Side chains at the interface of a nanobody and a Pseudomonas protein

The starting design is a nanobody of 115 residues that sits against a mostly helical surface of its target, the polyhydroxyalkanoic acid system protein from Pseudomonas. All structures and binding outcomes described here are computed predictions, not measurements.

Target sequence: MAKITVERPHTLGLEKAREKAEQLVEKLSTRYGLAHEWAGDTVKLEGKGAKGEVEVEEALIRVNIELNFILSAMSGSIKTEVERVLDKALAA

Starting design: QLQLVESGGGLVQAGGSMRLSCAASRNIDDYLIGWHRQAPGKQRELVAKIFKDKIDYADSVKGRFTISRDNTKNTVYLQMNSLKVEDTAVYYCAAYTDFGISEYWGQGTQVTVSS

Modelled complex:
Amino acid sequence: MAKITVERPHTLGLEKAREKAEQLVEKLSTRYGLAHEWAGDTVKLEGKGAKGEVEVEEALIRVNIELNFILSAMSGSIKTEVERVLDKALAA
Amino acid sequence: QLQLVESGGGLVQAGGSMRLSCAASRNIDDYLIGWHRQAPGKQRELVAKIFKDKIDYADSVKGRFTISRDNTKNTVYLQMNSLKVEDTAVYYCAAYTDFGISEYWGQGTQVTVSS
């Protein structure tokens, strides 16, 4: 089991941050085939070897991902990709 | 669509060696490649995996099996040394990408270790 946590502060406020999280999640869902569903201010992500969530707060977005044992070797590559996509979404 | 074809299995005496090959139909540089095996009546188990420069082995084969990759041939190998009767199984090659959403499996190759 490997766990990935990526946090990024923001000054967007909750409503705008939810919009950016939606954009992030749509890109991850499309590119990586993850199912997603909103629950309050959190998006649950689910794939075959991974699960995760995107938590949206007033001044912070947090992405948590858990990988099964097989995929744990890819955790560094996955974390880097999540950071890149999140940074891109927040910069727009 | 990625296709995987295993080869190299067969009958070998205990203590012997055998090399399995997993040929991919396209570039697999960004895939995690795993060798799995399934003995009769047992669940399939991962025995070795490789992703880029990261390699890992099951404890039962560590020191005896070596996984390697030839990127110019889109092929992953499993060198099996000091084989034991309990290594008898069908060996499968699997490729993983995209958080595990895309899984590709070969047909398997039988390895039989006789005493």

Residues are numbered sequentially along each chain, without an antibody numbering scheme. In the binder's CDR1 loop, L32 rests against target I70 and M74. From CDR2, K49 hydrogen bonds to target F69 and S72, F51 covers target A73, M74 and S77, and K54 touches target A73. Framework residue L46 also meets target F69. In CDR3, Y96 lies against target I70, while D98, F99 and I101 gather around target Y32, and E103 forms a salt bridge with target K48. Each variant is compared with the baseline, the best design so far, which at first is the starting design.

The first substitution, I to M at position 101 in CDR3, leaves predicted binding about the same. Isoleucine touches target Y32 and G33. The longer, more flexible methionine keeps both and reaches target G47, but binder F99 loses its contact with target L34. The two changes may offset each other, and the baseline keeps isoleucine.

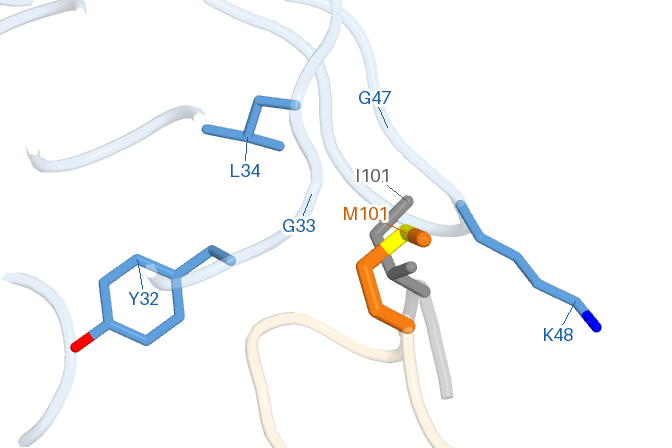
I to M at position 101, with the old side chain in gray, the new one in orange, and target Y32, G33, L34, G47 and K48 in blue. Each close-up shows one of several predicted models, with close polar atoms joined by dashes; the discussion ignores those that don't recur across predictions.

Changing K to I at position 49 in CDR2 gives a predicted loss. Lysine lies along target F69 and hydrogen bonds both to that residue's backbone and to target S72. The variant cannot be placed reliably on the target, so its contacts are unknown, but an isoleucine side chain has no way to donate those bonds.

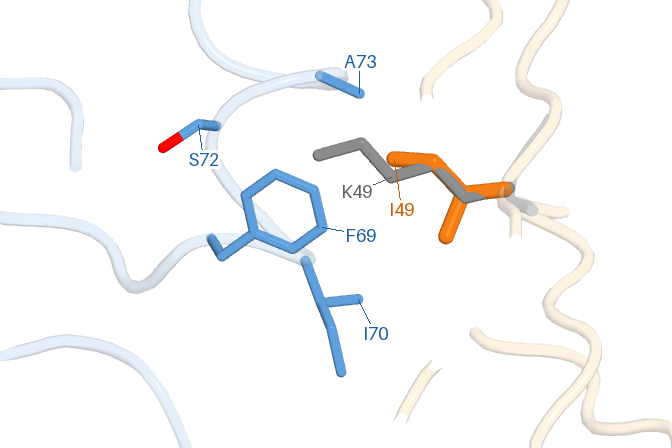
K to I at position 49, beside target F69, I70, S72 and A73.

With K to M at position 49, the nanobody is again predicted to bind more weakly, and its placement is uncertain. Methionine resembles the long, unbranched stem of lysine but lacks the charged amino group. Taken with the isoleucine result, this suggests that hydrophobic contact with target F69 is not enough without the hydrogen bonds.

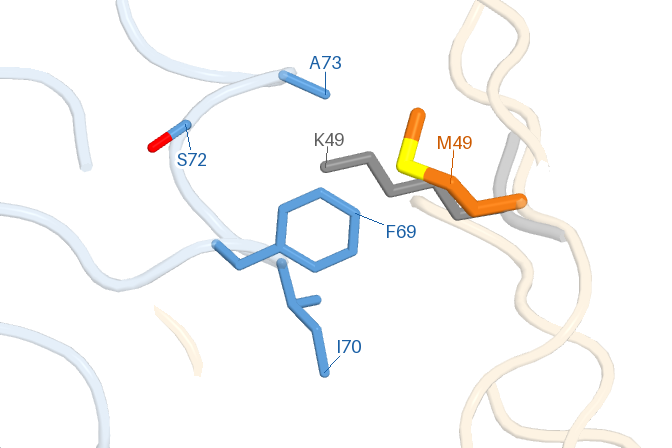
K to M at position 49, with target F69, I70, S72 and A73.

Substituting F to Y at position 99 in CDR3 brings a predicted loss. Phenylalanine sits among target Y32, L34, A50 and I78, a largely hydrophobic group. Tyrosine adds only a hydroxyl, yet no dependable binding arrangement emerges. The hydroxyl may be too large for the space, or costly to bury without a hydrogen bond partner.

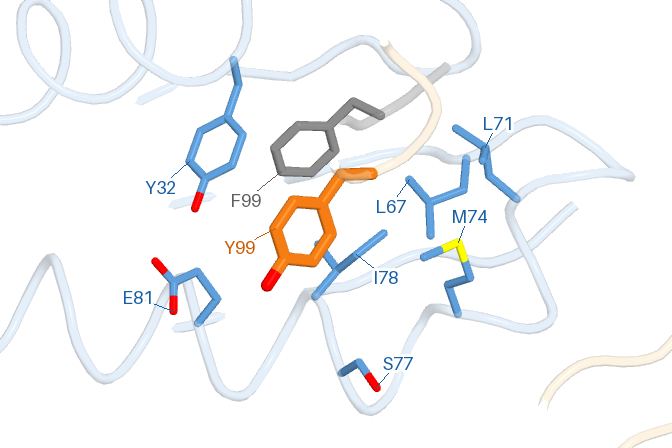
F to Y at position 99, shown with target residues including Y32, L71, M74 and I78.

The variant with F to V at position 51 in CDR2 is predicted to bind more weakly. The phenylalanine ring spreads over A73, M74 and S77 on a target helix. Valine is also hydrophobic but probably too short to cover them, although the model does not settle where this variant sits.

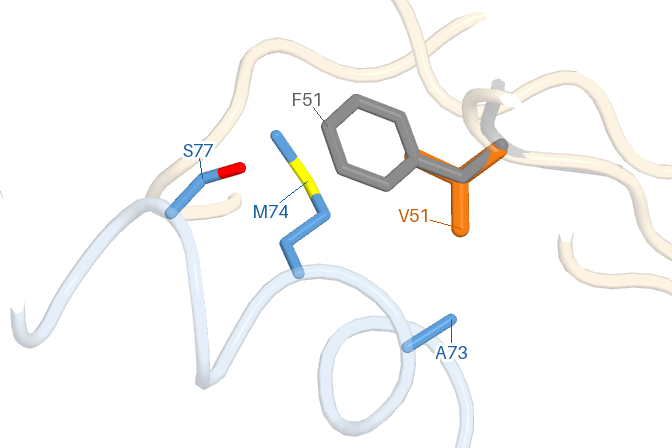
F to V at position 51, laid onto the baseline's pose beside target A73, M74 and S77.

In CDR1, L to R at position 32 produces a predicted loss. Leucine meets two nonpolar side chains, target I70 and M74. There is no trustworthy structure for the arginine variant, but a long, charged side chain would be expected to suit such an oily patch poorly.

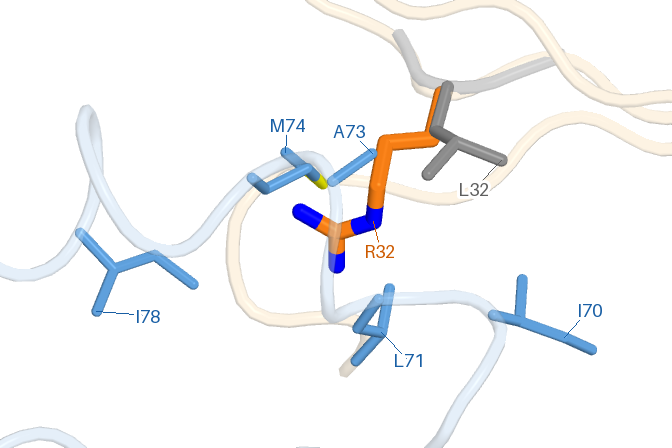
L to R at position 32, overlaid on the baseline's pose with target I70, L71, A73, M74 and I78.

A change of Y to V at position 96 in CDR3 is a predicted loss as well. Tyrosine leans against target I70, whereas the contacts of valine cannot be assigned with confidence. The smaller side chain plausibly leaves a gap where the ring lies in the baseline.

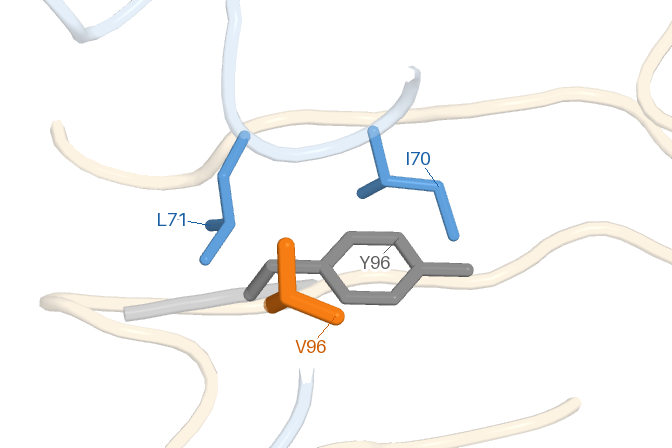
Y to V at position 96, near target I70 and L71.

Next comes G to I at position 100 in CDR3, which is predicted to bind more weakly. Glycine only grazes target K48 and L71, and the variant has no well-defined placement, so contacts explain little here. Glycine permits backbone angles that isoleucine disfavors, and the loop may need that freedom or simply lack room for a side chain.

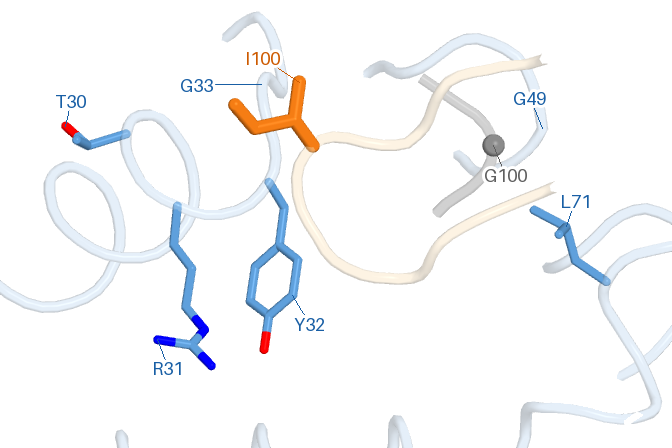
G to I at position 100, laid onto the baseline's pose near target R31, Y32, G33 and L71.

Back in CDR2, F to I at position 51 gives a predicted loss. Isoleucine is one carbon larger than valine, but it too leaves the binding geometry unresolved. A branched aliphatic group seems a poor replacement for a broad ring across target A73, M74 and S77.

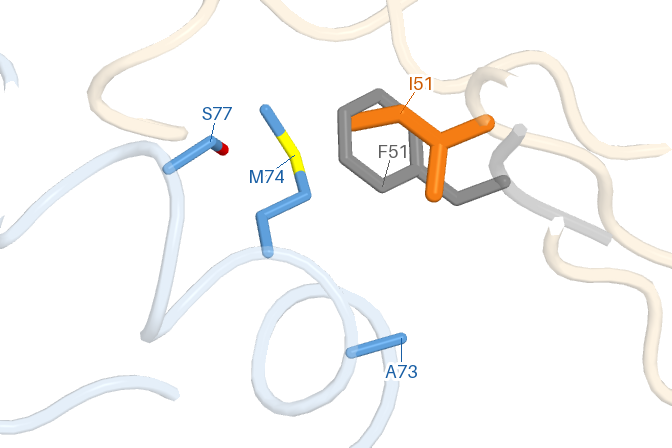
F to I at position 51, with target A73, M74 and S77.

Removing that side chain entirely, F to G at position 51, also leads to a predicted loss. Glycine has nothing with which to replace the ring's contacts, and the complex is again uncertain. All three replacements are smaller and nonaromatic, so they do not separate the value of size from that of ring shape.

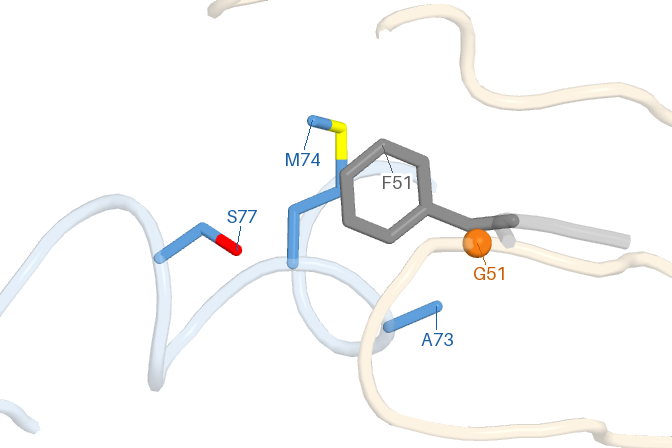
F to G at position 51, facing target A73, M74 and S77.

The substitution D to N at position 56 in CDR2 makes no appreciable difference to predicted binding. Aspartate just brushes target F69, and asparagine has no lasting contact with the target. Binder K49 gains a hydrogen bond to the backbone of target I70, without evident benefit. The charge at this edge position appears to matter little, and the starting design remains the baseline.

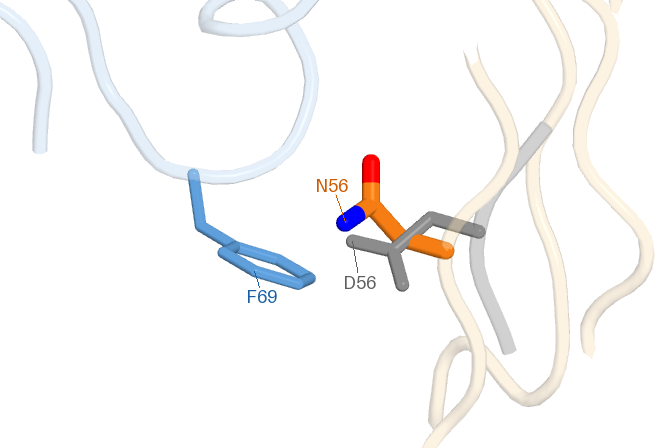
D to N at position 56, near target F69.

With D to L at position 98 in CDR3, the nanobody is predicted to bind more tightly. Aspartate touches only target Y32. Leucine keeps that contact and adds target M74, S77, I78 and E81. The likely explanation is that a nonpolar side chain fits against the methionine and isoleucine, while removing a negative charge near target E81 may also help. Binder K49 gains the hydrogen bond to the backbone of target I70 here too, but that bond brings no predicted gain in the preceding variant, so it is unlikely to be the main cause. This variant becomes the baseline, and L98 is carried forward.

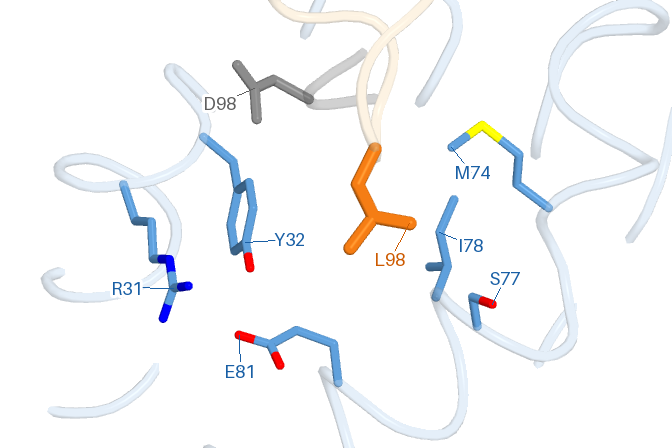
D to L at position 98, among target R31, Y32, M74, S77, I78 and E81.

On this new baseline, L to Y at position 32 causes a large predicted loss. Leucine fits against target I70 and M74, while the tyrosine variant finds no convincing position on the target. Tyrosine and arginine are both larger and more polar than leucine, which suggests that this site prefers a compact hydrophobic residue.

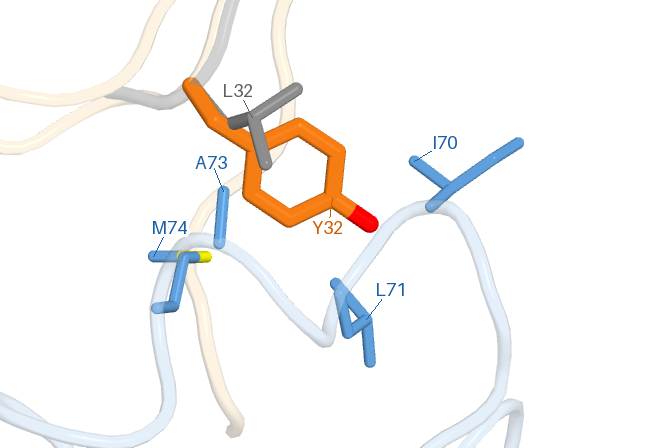
L to Y at position 32, overlaid on the baseline's pose with target I70, L71, A73 and M74.

The variant carrying K to L at position 52 in CDR2 is predicted to bind much more weakly. Lysine makes only glancing contact with target S77, and no reliable contacts are available for leucine, so the interface does not account for a change this large. One possibility is that a polar, flexible side chain helps maintain the loop beside binder F51.

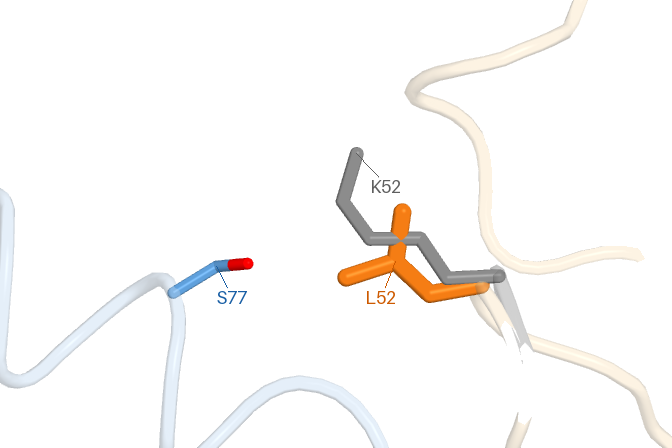
K to L at position 52, laid onto the baseline's pose near target S77.

Changing K to W at position 49 results in a large predicted loss. In this baseline, lysine hydrogen bonds to the backbones of target F69 and I70 and to target S72. The variant's placement is unresolved, but a rigid, bulky indole with a single donor is unlikely to reproduce that network. Like isoleucine and methionine, tryptophan lacks the amino tip that this site appears to need.

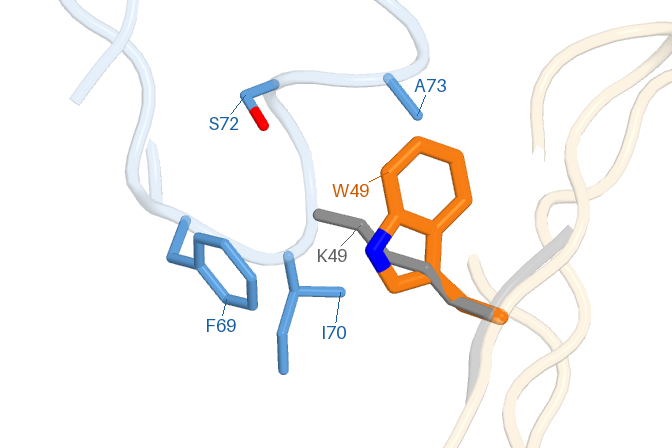
K to W at position 49, beside target F69, I70, S72 and A73.

The substitution I to Q at position 101 yields a large predicted gain. In the L98 baseline, isoleucine touches only target Y32, whereas glutamine touches both Y32 and G33. That small difference does not explain the size of the effect, especially as the earlier methionine variant also touches both. A polar amide may be better suited to a partly exposed spot where the target helix gives way to a loop, though no hydrogen bond to the target is seen. Q101 is kept.

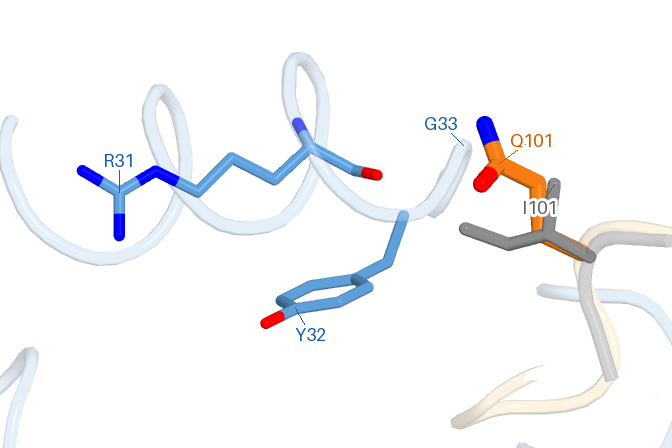
I to Q at position 101, with target R31, Y32 and G33.

The best design overall combines D to L at position 98 with I to Q at position 101. It is predicted to bind much more tightly than the starting design, and its interface is modelled with moderate confidence.

Final design: QLQLVESGGGLVQAGGSMRLSCAASRNIDDYLIGWHRQAPGKQRELVAKIFKDKIDYADSVKGRFTISRDNTKNTVYLQMNSLKVEDTAVYYCAAYTLFGQSEYWGQGTQVTVSS

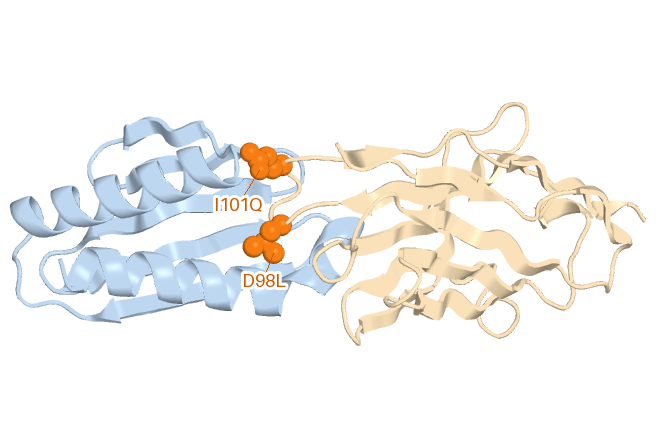
The whole final complex, with the target in pale blue, the binder in pale orange, and the side chains that differ from the start as orange spheres.

The predictions favor a binder that covers the target's hydrophobic helical surface with side chains of closely matched size. Leucine at binder position 32 meets target I70 and M74, phenylalanine at 51 spans target A73, M74 and S77, and tyrosine at 96 lies against target I70 and L71. Leucine at 98 and phenylalanine at 99 both contact target Y32 and I78, with the ring also reaching target L34 and V82 in the final design.

Around this core, the predictions favor polar residues: lysine at 49 to donate hydrogen bonds to target F69, I70 and S72, lysine at 52, and glutamine at 101, which is tested only alongside L98. The salt bridge from binder E103 to target K48 and the contacts of binder L46 and K54 persist, though no variant tests their importance. The choices to avoid, on these predictions, are hydrophobic replacements for the lysines at 49 and 52, smaller nonaromatic residues at 51 or 96, larger and more polar ones at 32 or 99, aspartate at 98, and a bulky branched residue in place of glycine at 100.